The nanobody in this study covers a patch of short strands and loops on a biotin-dependent enzyme from Rikenellaceae. The surface mixes methionines and other nonpolar side chains with threonines, lysines and exposed backbone.

Target sequence: MSKKEELNPDYTTFIIDDTKYETIVPTKVSNRKAWERPNPNMITSFLPGTILELYVKEGDVVKAGDKLLLFEAMKMHTAITAPFDATVKAIKISTGDKVPKGELLIELK

Starting nanobody (VHH): QVQLQESGGGLVQAGGSLRLSCAASGSIHGIYAMGWYRQAPGKQREFVAISIGDQTNYAGSVKGRFTISRDNAKNTVYLQMNSLEPEDTAVYYCNVPGGFGDYWGQGTQVTVSA

Computed backbone of the complex, before any changes:
Amino acid sequence: MSKKEELNPDYTTFIIDDTKYETIVPTKVSNRKAWERPNPNMITSFLPGTILELYVKEGDVVKAGDKLLLFEAMKMHTAITAPFDATVKAIKISTGDKVPKGELLIELK
Amino acid sequence: QVQLQESGGGLVQAGGSLRLSCAASGSIHGIYAMGWYRQAPGKQREFVAISIGDQTNYAGSVKGRFTISRDNAKNTVYLQMNSLEPEDTAVYYCNVPGGFGDYWGQGTQVTVSA
């Protein structure tokens, strides 16, 4: 962890391109999960967003850097990629799904 | 874990410029977004700018004056702050959103004198 939170956590709302966004740093624990140890095989959403495209199927063999899916967050797009060579164990989402932050998208093995 | 190190804060006169930097280190795979937030005394932390992939977005109050840029090879984000106003005085925090929790820098103070 790079740094403990210096400020009391707070629920913060911001607007980008006329779309309202909510951060997950609330004053009370609203959508904040208890700290979990990162599991590198669990590919999760880094922000709330929408699954625009899937590039893989269950059972596919992927190499580090291969695109797994196209993700939209805050009206911006980025590919989520394989962190290492792996096999796609499970896909938990479908194209068009809207997901909260921290949602399991793809499990690797 | 990811560690964030901010730099570039300081005291500047109104109308002046500062450039903030934030370098990420540690377990840096999966950094898809890096951004800046700020908190003035007595106010809630507020969004300033974010870079996701090769795209950027800004809070309305800083658009046109601040520019976020990112060097993905170095996992470093920059905030060029021009035409600074006293209202920009705050502690500026680097942020990396993540599914297992966010990463935050320690903050760097920016003070804009009239």

Residues are numbered sequentially along each chain, without an antibody numbering scheme. All structures and all gains or losses in binding are computed, and none has been checked by experiment. Each variant is built on the current lead, initially the starting nanobody, and compared with it. Mutations always refer to the binder.

What does D102→R do in CDR3?

Prediction: It is strongly disfavored by the calculation. Binder D102 forms a salt bridge with target K101, and with arginine the complex cannot be modelled reliably. Facing a lysine with another positive charge probably turns attraction into repulsion.

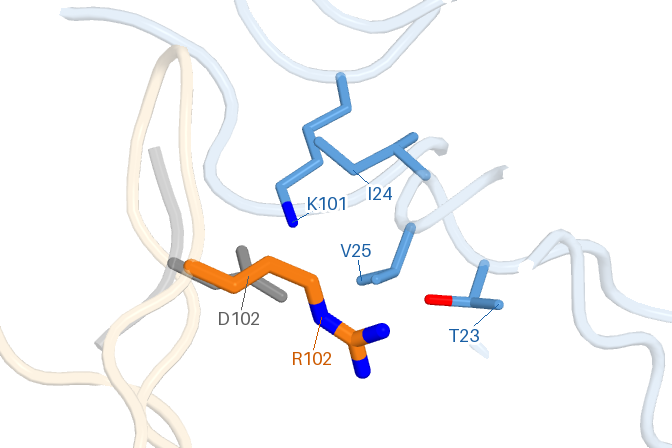
D102→R near target K101, with the old side chain in gray, the new one in orange and target residues in blue. Only one of the repeated predictions is pictured each time, with dashes for its possible hydrogen bonds; a bond that most other predictions lack is treated as absent in the text.

How does the pair Y32→W + G99→L fare?

Prediction: It is far inferior by the score, with no dependable binding arrangement. In CDR1, Y32 rests against target F46, T78 and I80 and hydrogen-bonds to the backbone of T81. In CDR3, G99 only grazes target T44, S45, F46 and G102. Both mutations add bulk, and either could be responsible.

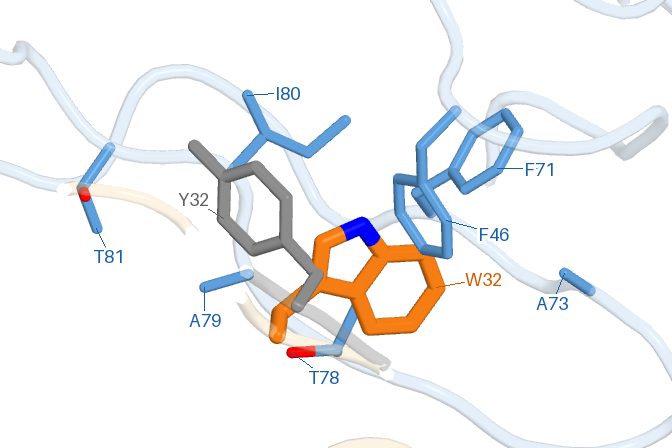
Y32→W beside target F46, T78, I80 and T81.

What follows from F100→K in CDR3?

Prediction: Binding is expected to diminish. Binder F100 lies against target P38, N39 and T44, whereas lysine finds no lasting partner and the nanobody moves. A flexible, charged chain seems a poor substitute for a flat ring here.

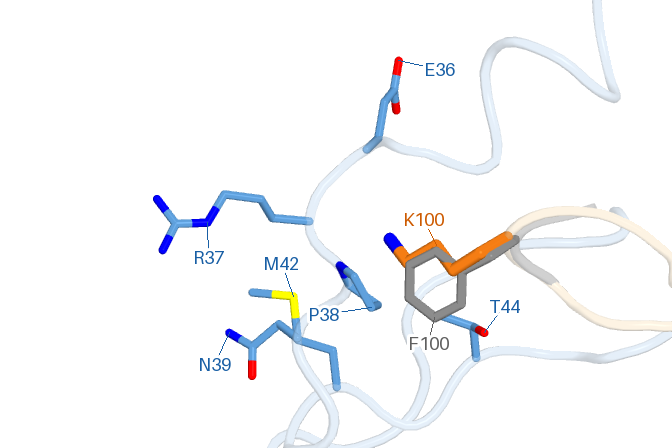
F100→K near target P38, N39 and T44.

What is the effect of D102→W?

Prediction: The calculation disfavors it heavily and yields no trustworthy complex. Tryptophan cannot form the salt bridge to target K101. Since an uncharged replacement also fares badly, losing the acid may matter even without repulsion, though bulk could contribute.

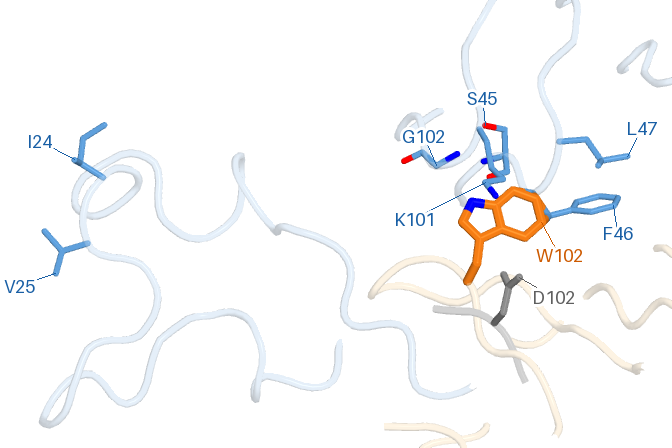
D102→W near target L47, K101 and G102.

What happens with Y32→F?

Prediction: This mutation is strongly deleterious in the model, leaving the binding arrangement uncertain. Phenylalanine retains the ring that meets target F46, T78 and I80 and lacks only the hydroxyl. That points to the hydrogen bond with the target's T81 backbone as an important anchor.

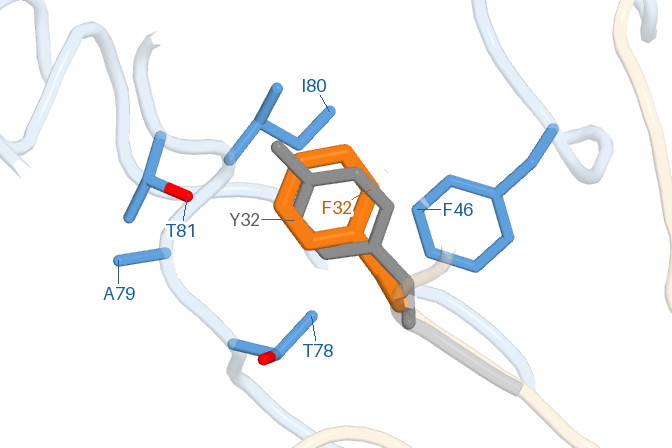
Y32→F beside target F46, T78, I80 and T81.

How does I50→W in CDR2 compare?

Prediction: It is far inferior by the score. Binder I50 makes a nonpolar contact with target M74, and no reliable complex emerges with tryptophan. The rigid double ring may not fit where the compact isoleucine does.

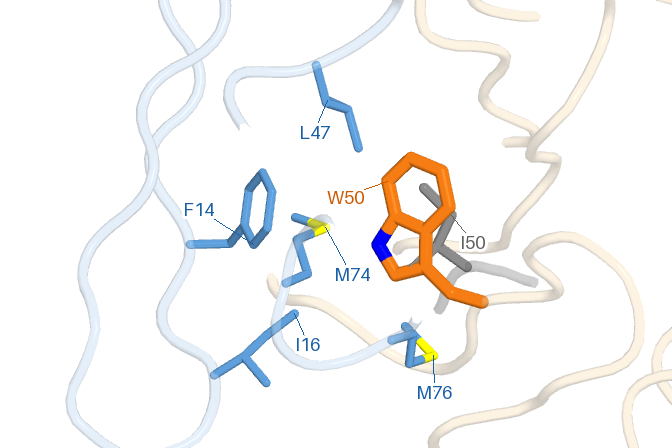
I50→W near target M74 and M76.

What does G99→D do?

Prediction: Modelled binding diminishes sharply, and the nanobody's placement becomes doubtful. Glycine sits lightly against target T44, S45, F46 and G102. Aspartate may crowd this spot or restrict the CDR3 backbone, and the nearby target K101 does not appear to compensate.

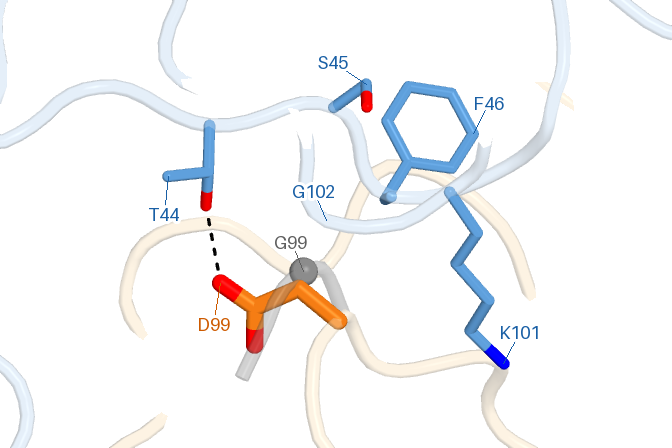
G99→D near target T44, S45, F46 and G102.

What comes of P97→E in CDR3?

Prediction: It is predicted to be highly deleterious, with no credible docked structure. Binder P97 nestles against target F46 and L47. Glutamate brings a charge to that greasy surface and removes proline's restraint on the loop, both plausible costs.

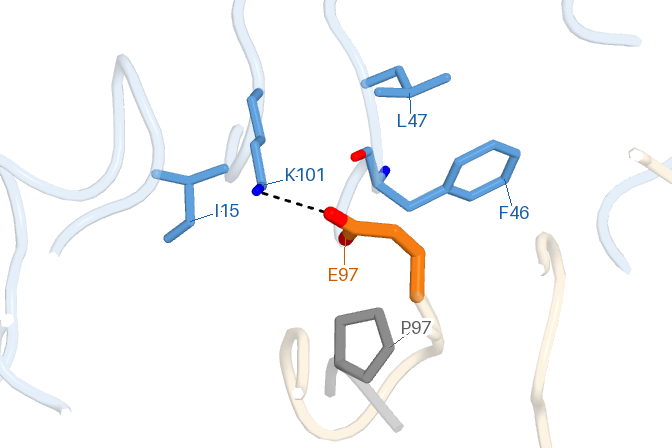
P97→E beside target F46 and L47.

How does I52→M in CDR2 fare?

Prediction: It is predicted to boost binding and becomes the current lead. Isoleucine contacts target F46, A73, M74, M76 and T78. Methionine keeps F46, M76 and T78, trading the others for H77.

As the nanobody resettles, its I50 reaches target M76, its Q55 leans on target H77, and its N57 hydrogen-bonds to the target's M74 backbone. Binder A33 leaves target F46. The flexible, unbranched side chain may let CDR2 fit more closely along the strand.

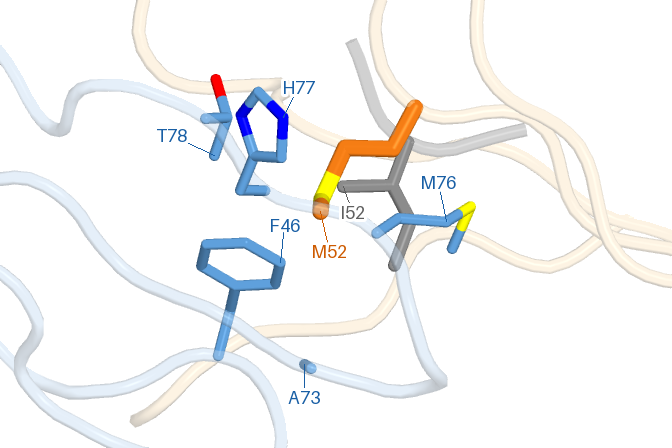
I52→M among target F46, M76, H77 and T78.

What is the effect of F100→P?

Prediction: The calculation disfavors it. In the current lead, F100 covers target R37, P38, N39 and T44. Proline holds none of these contacts, and the binder repositions. As with lysine, the missing aromatic surface is a likely cause.

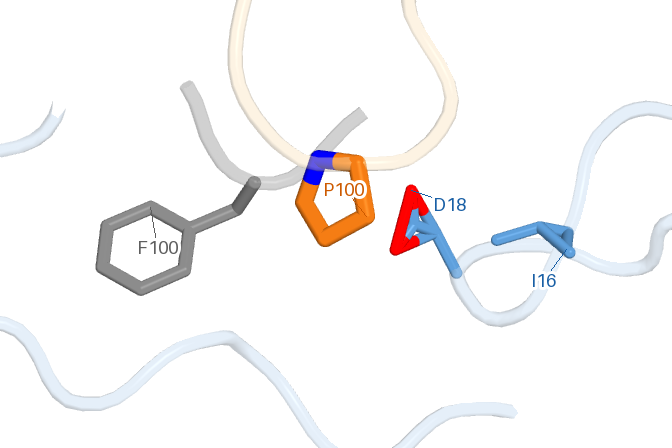
F100→P, with target I16 and D18 drawn.

What does I50→H do?

Prediction: A large drop in binding is computed. Isoleucine now touches both target M74 and M76, but histidine keeps only M74. The nanobody moves, bringing its M52 against target A73. Together with the tryptophan result, this suggests that the methionines suit an aliphatic partner better than a ring.

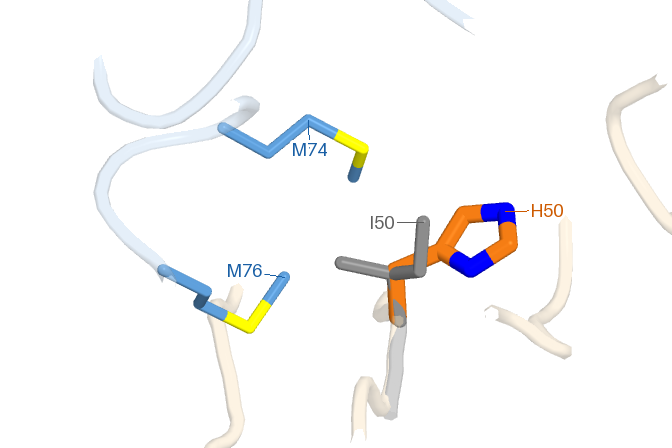
I50→H beside target M74 and M76.

How does G98→N + G99→D in CDR3 compare?

Prediction: The pair is far inferior by the score. Both glycines touch the target only lightly. In the variant, the backbone of N98 hydrogen-bonds to target K101, and D99 bonds to target T44.

However, the binder shifts, separating its Y32 from target T78, its P97 from F46 and its F100 from T44. The new bonds apparently cannot repay that loss. G99→D is the likelier cause, having been disfavored alone in the starting design.

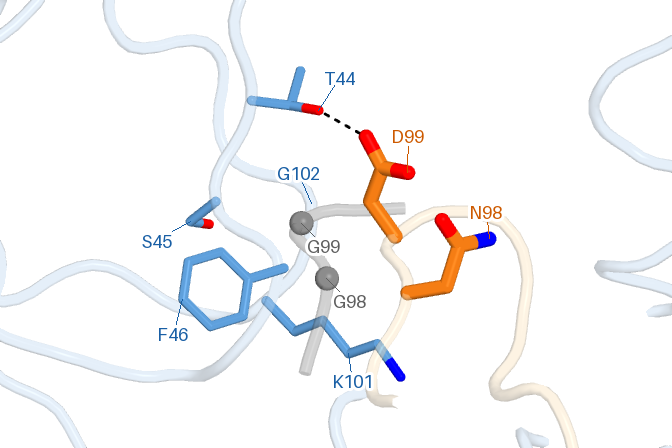
G98→N + G99→D near target T44, F46 and K101.

What happens with G53→N + F100→W?

Prediction: The combination is predicted to be beneficial and takes over as the current lead, with M52 retained. In CDR2, G53 has no persistent contact, while N53 hydrogen-bonds to target T78 and the backbone of H77. W100 keeps target P38, N39 and T44, and exchanges R37 for M42.

In the adjusted complex, binder Q55 gains a hydrogen bond to target H77, and binder H29 eases away from target P83. Both the polar additions and the broader ring could help, but neither mutation is tested alone.

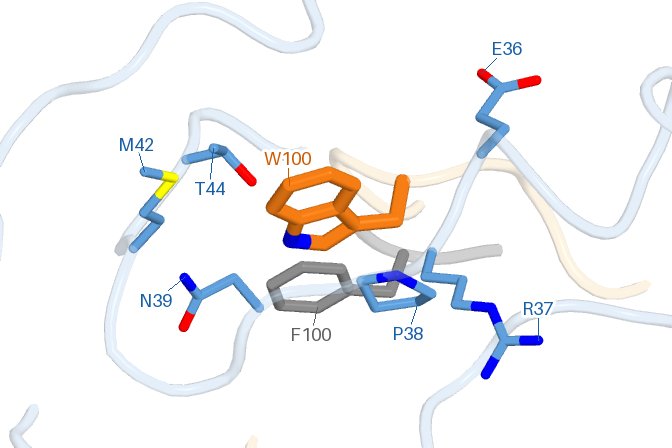
F100→W against target P38, N39, M42 and T44.

What follows from D102→S?

Prediction: It is expected to diminish binding greatly. Serine still hydrogen-bonds to target K101, but the salt bridge is gone. The binder also moves, and its N53 and Q55 each lose a hydrogen bond to target H77. With arginine, tryptophan and serine all disfavored, the negative charge looks like the essential feature.

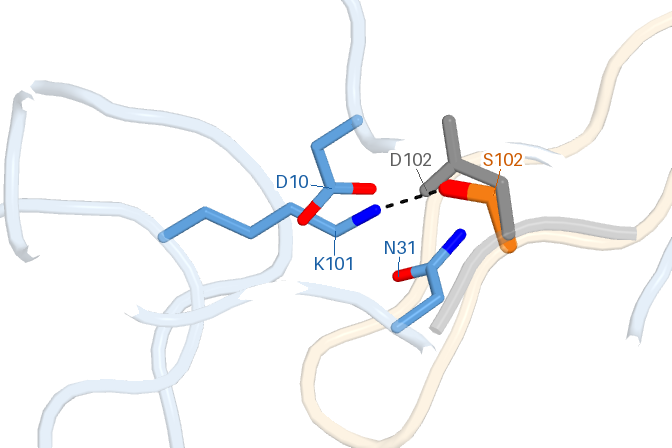
D102→S, with target K101, D10 and N31 drawn.

How does G99→I fare?

Prediction: It is inferior by the score. Where glycine merely brushes the surface, isoleucine contacts target I43, and its backbone hydrogen-bonds with target T44. Binder W100 also gains bonds to the backbone of target P40 and M42.

Elsewhere, binder Y32 loses target T78, and binder Q55 loses its contact with the H77 side chain. A side chain at position 99 seems to reseat CDR3 at the expense of the other loops.

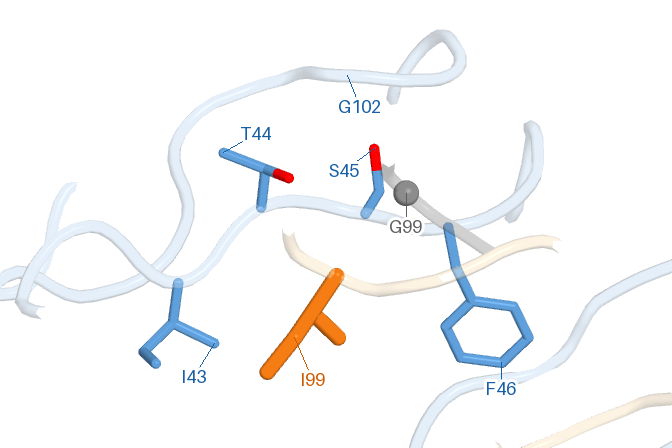
G99→I near target I43, T44 and F46.

What does G98→N do by itself?

Prediction: It is favored by the calculation and joins M52, N53 and W100 in the current lead. Glycine skims target S45, F46 and K101, and asparagine only skims F46 and K101 as the binder resettles. These contacts do not explain the gain. The result does support G99→D as the main liability in the earlier pair.

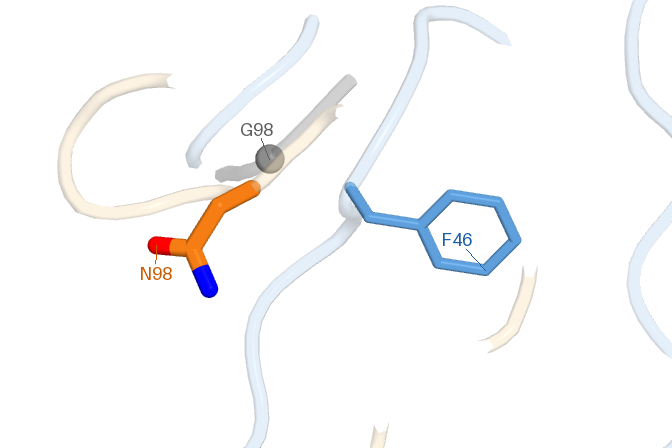
G98→N near target F46.

What is the effect of Y32→L?

Prediction: This mutation is predicted to be deleterious. Leucine keeps target F46 but loses T78, I80 and the hydrogen bond to the T81 backbone. The repositioned binder gains a bond from its W100 to target T44, apparently too little to compensate. Tyrosine's reach and hydroxyl probably suit this site better than a simple hydrophobic group.

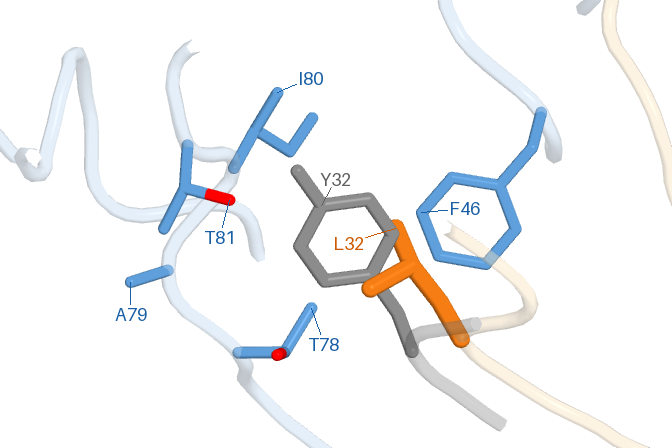
Y32→L beside target F46, T78, I80 and T81.

How does H29→Q in CDR1 compare?

Prediction: It is essentially neutral by the score, so H29 stays. Histidine only grazes target P83, and glutamine has no regular partner. The binder shifts and its Y32 loses target T78, with little net effect. Position 29 appears peripheral.

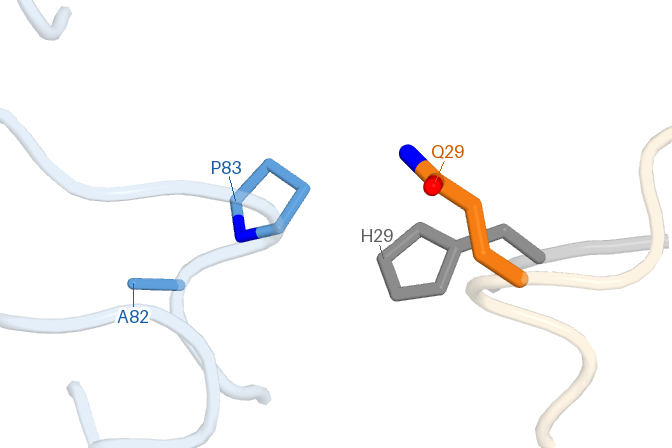
H29→Q near target A82 and P83.

The best design overall carries I52→M + G53→N + G98→N + F100→W. It is predicted to bind far better than the starting nanobody, and its interface is modelled with confidence.

Final nanobody: QVQLQESGGGLVQAGGSLRLSCAASGSIHGIYAMGWYRQAPGKQREFVAISMNDQTNYAGSVKGRFTISRDNAKNTVYLQMNSLEPEDTAVYYCNVPNGWGDYWGQGTQVTVSA

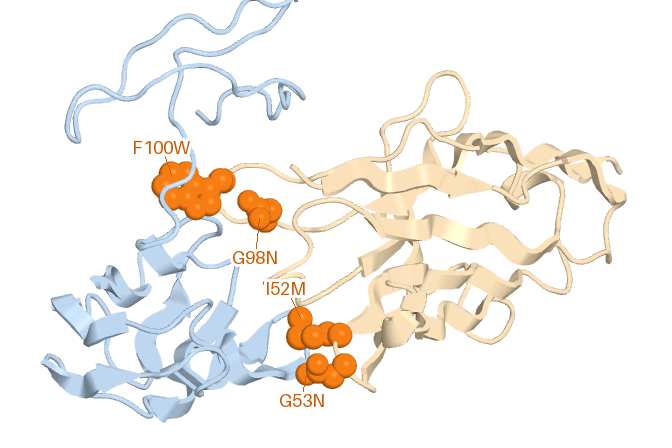
The whole final complex, with the target in pale blue, the binder in pale orange and the side chains that differ from the start as orange spheres.

What does this target want from a binder?

The predictions favor nonpolar contact around target F46, held in place by specific polar anchors. Binder Y32 supplies both a ring for F46, T78 and I80 and a hydroxyl for the T81 backbone. Binder P97 covers target F46 and L47, and D102 supplies a negative charge for target K101.

Along the target's M74 to T78 stretch, the calculations favor aliphatic I50 and flexible M52, with framework F47 also meeting M74. Polar binder residues complete the fit: N53 bonds to target T78, Q55 to the H77 backbone and N57 to the M74 backbone. Position 100 suits an aromatic ring, with the final tryptophan spanning target R37, P38, N39, M42 and T44, although its gain is shared with N53. Asparagine is favored at binder position 98 for reasons that remain unclear.

The predictions argue against replacing binder Y32 or D102, putting a ring at 50 or an acid at 97, removing the aromatic at 100, or adding a side chain at 99. New contacts in one loop are not favored when they come at the cost of established ones elsewhere.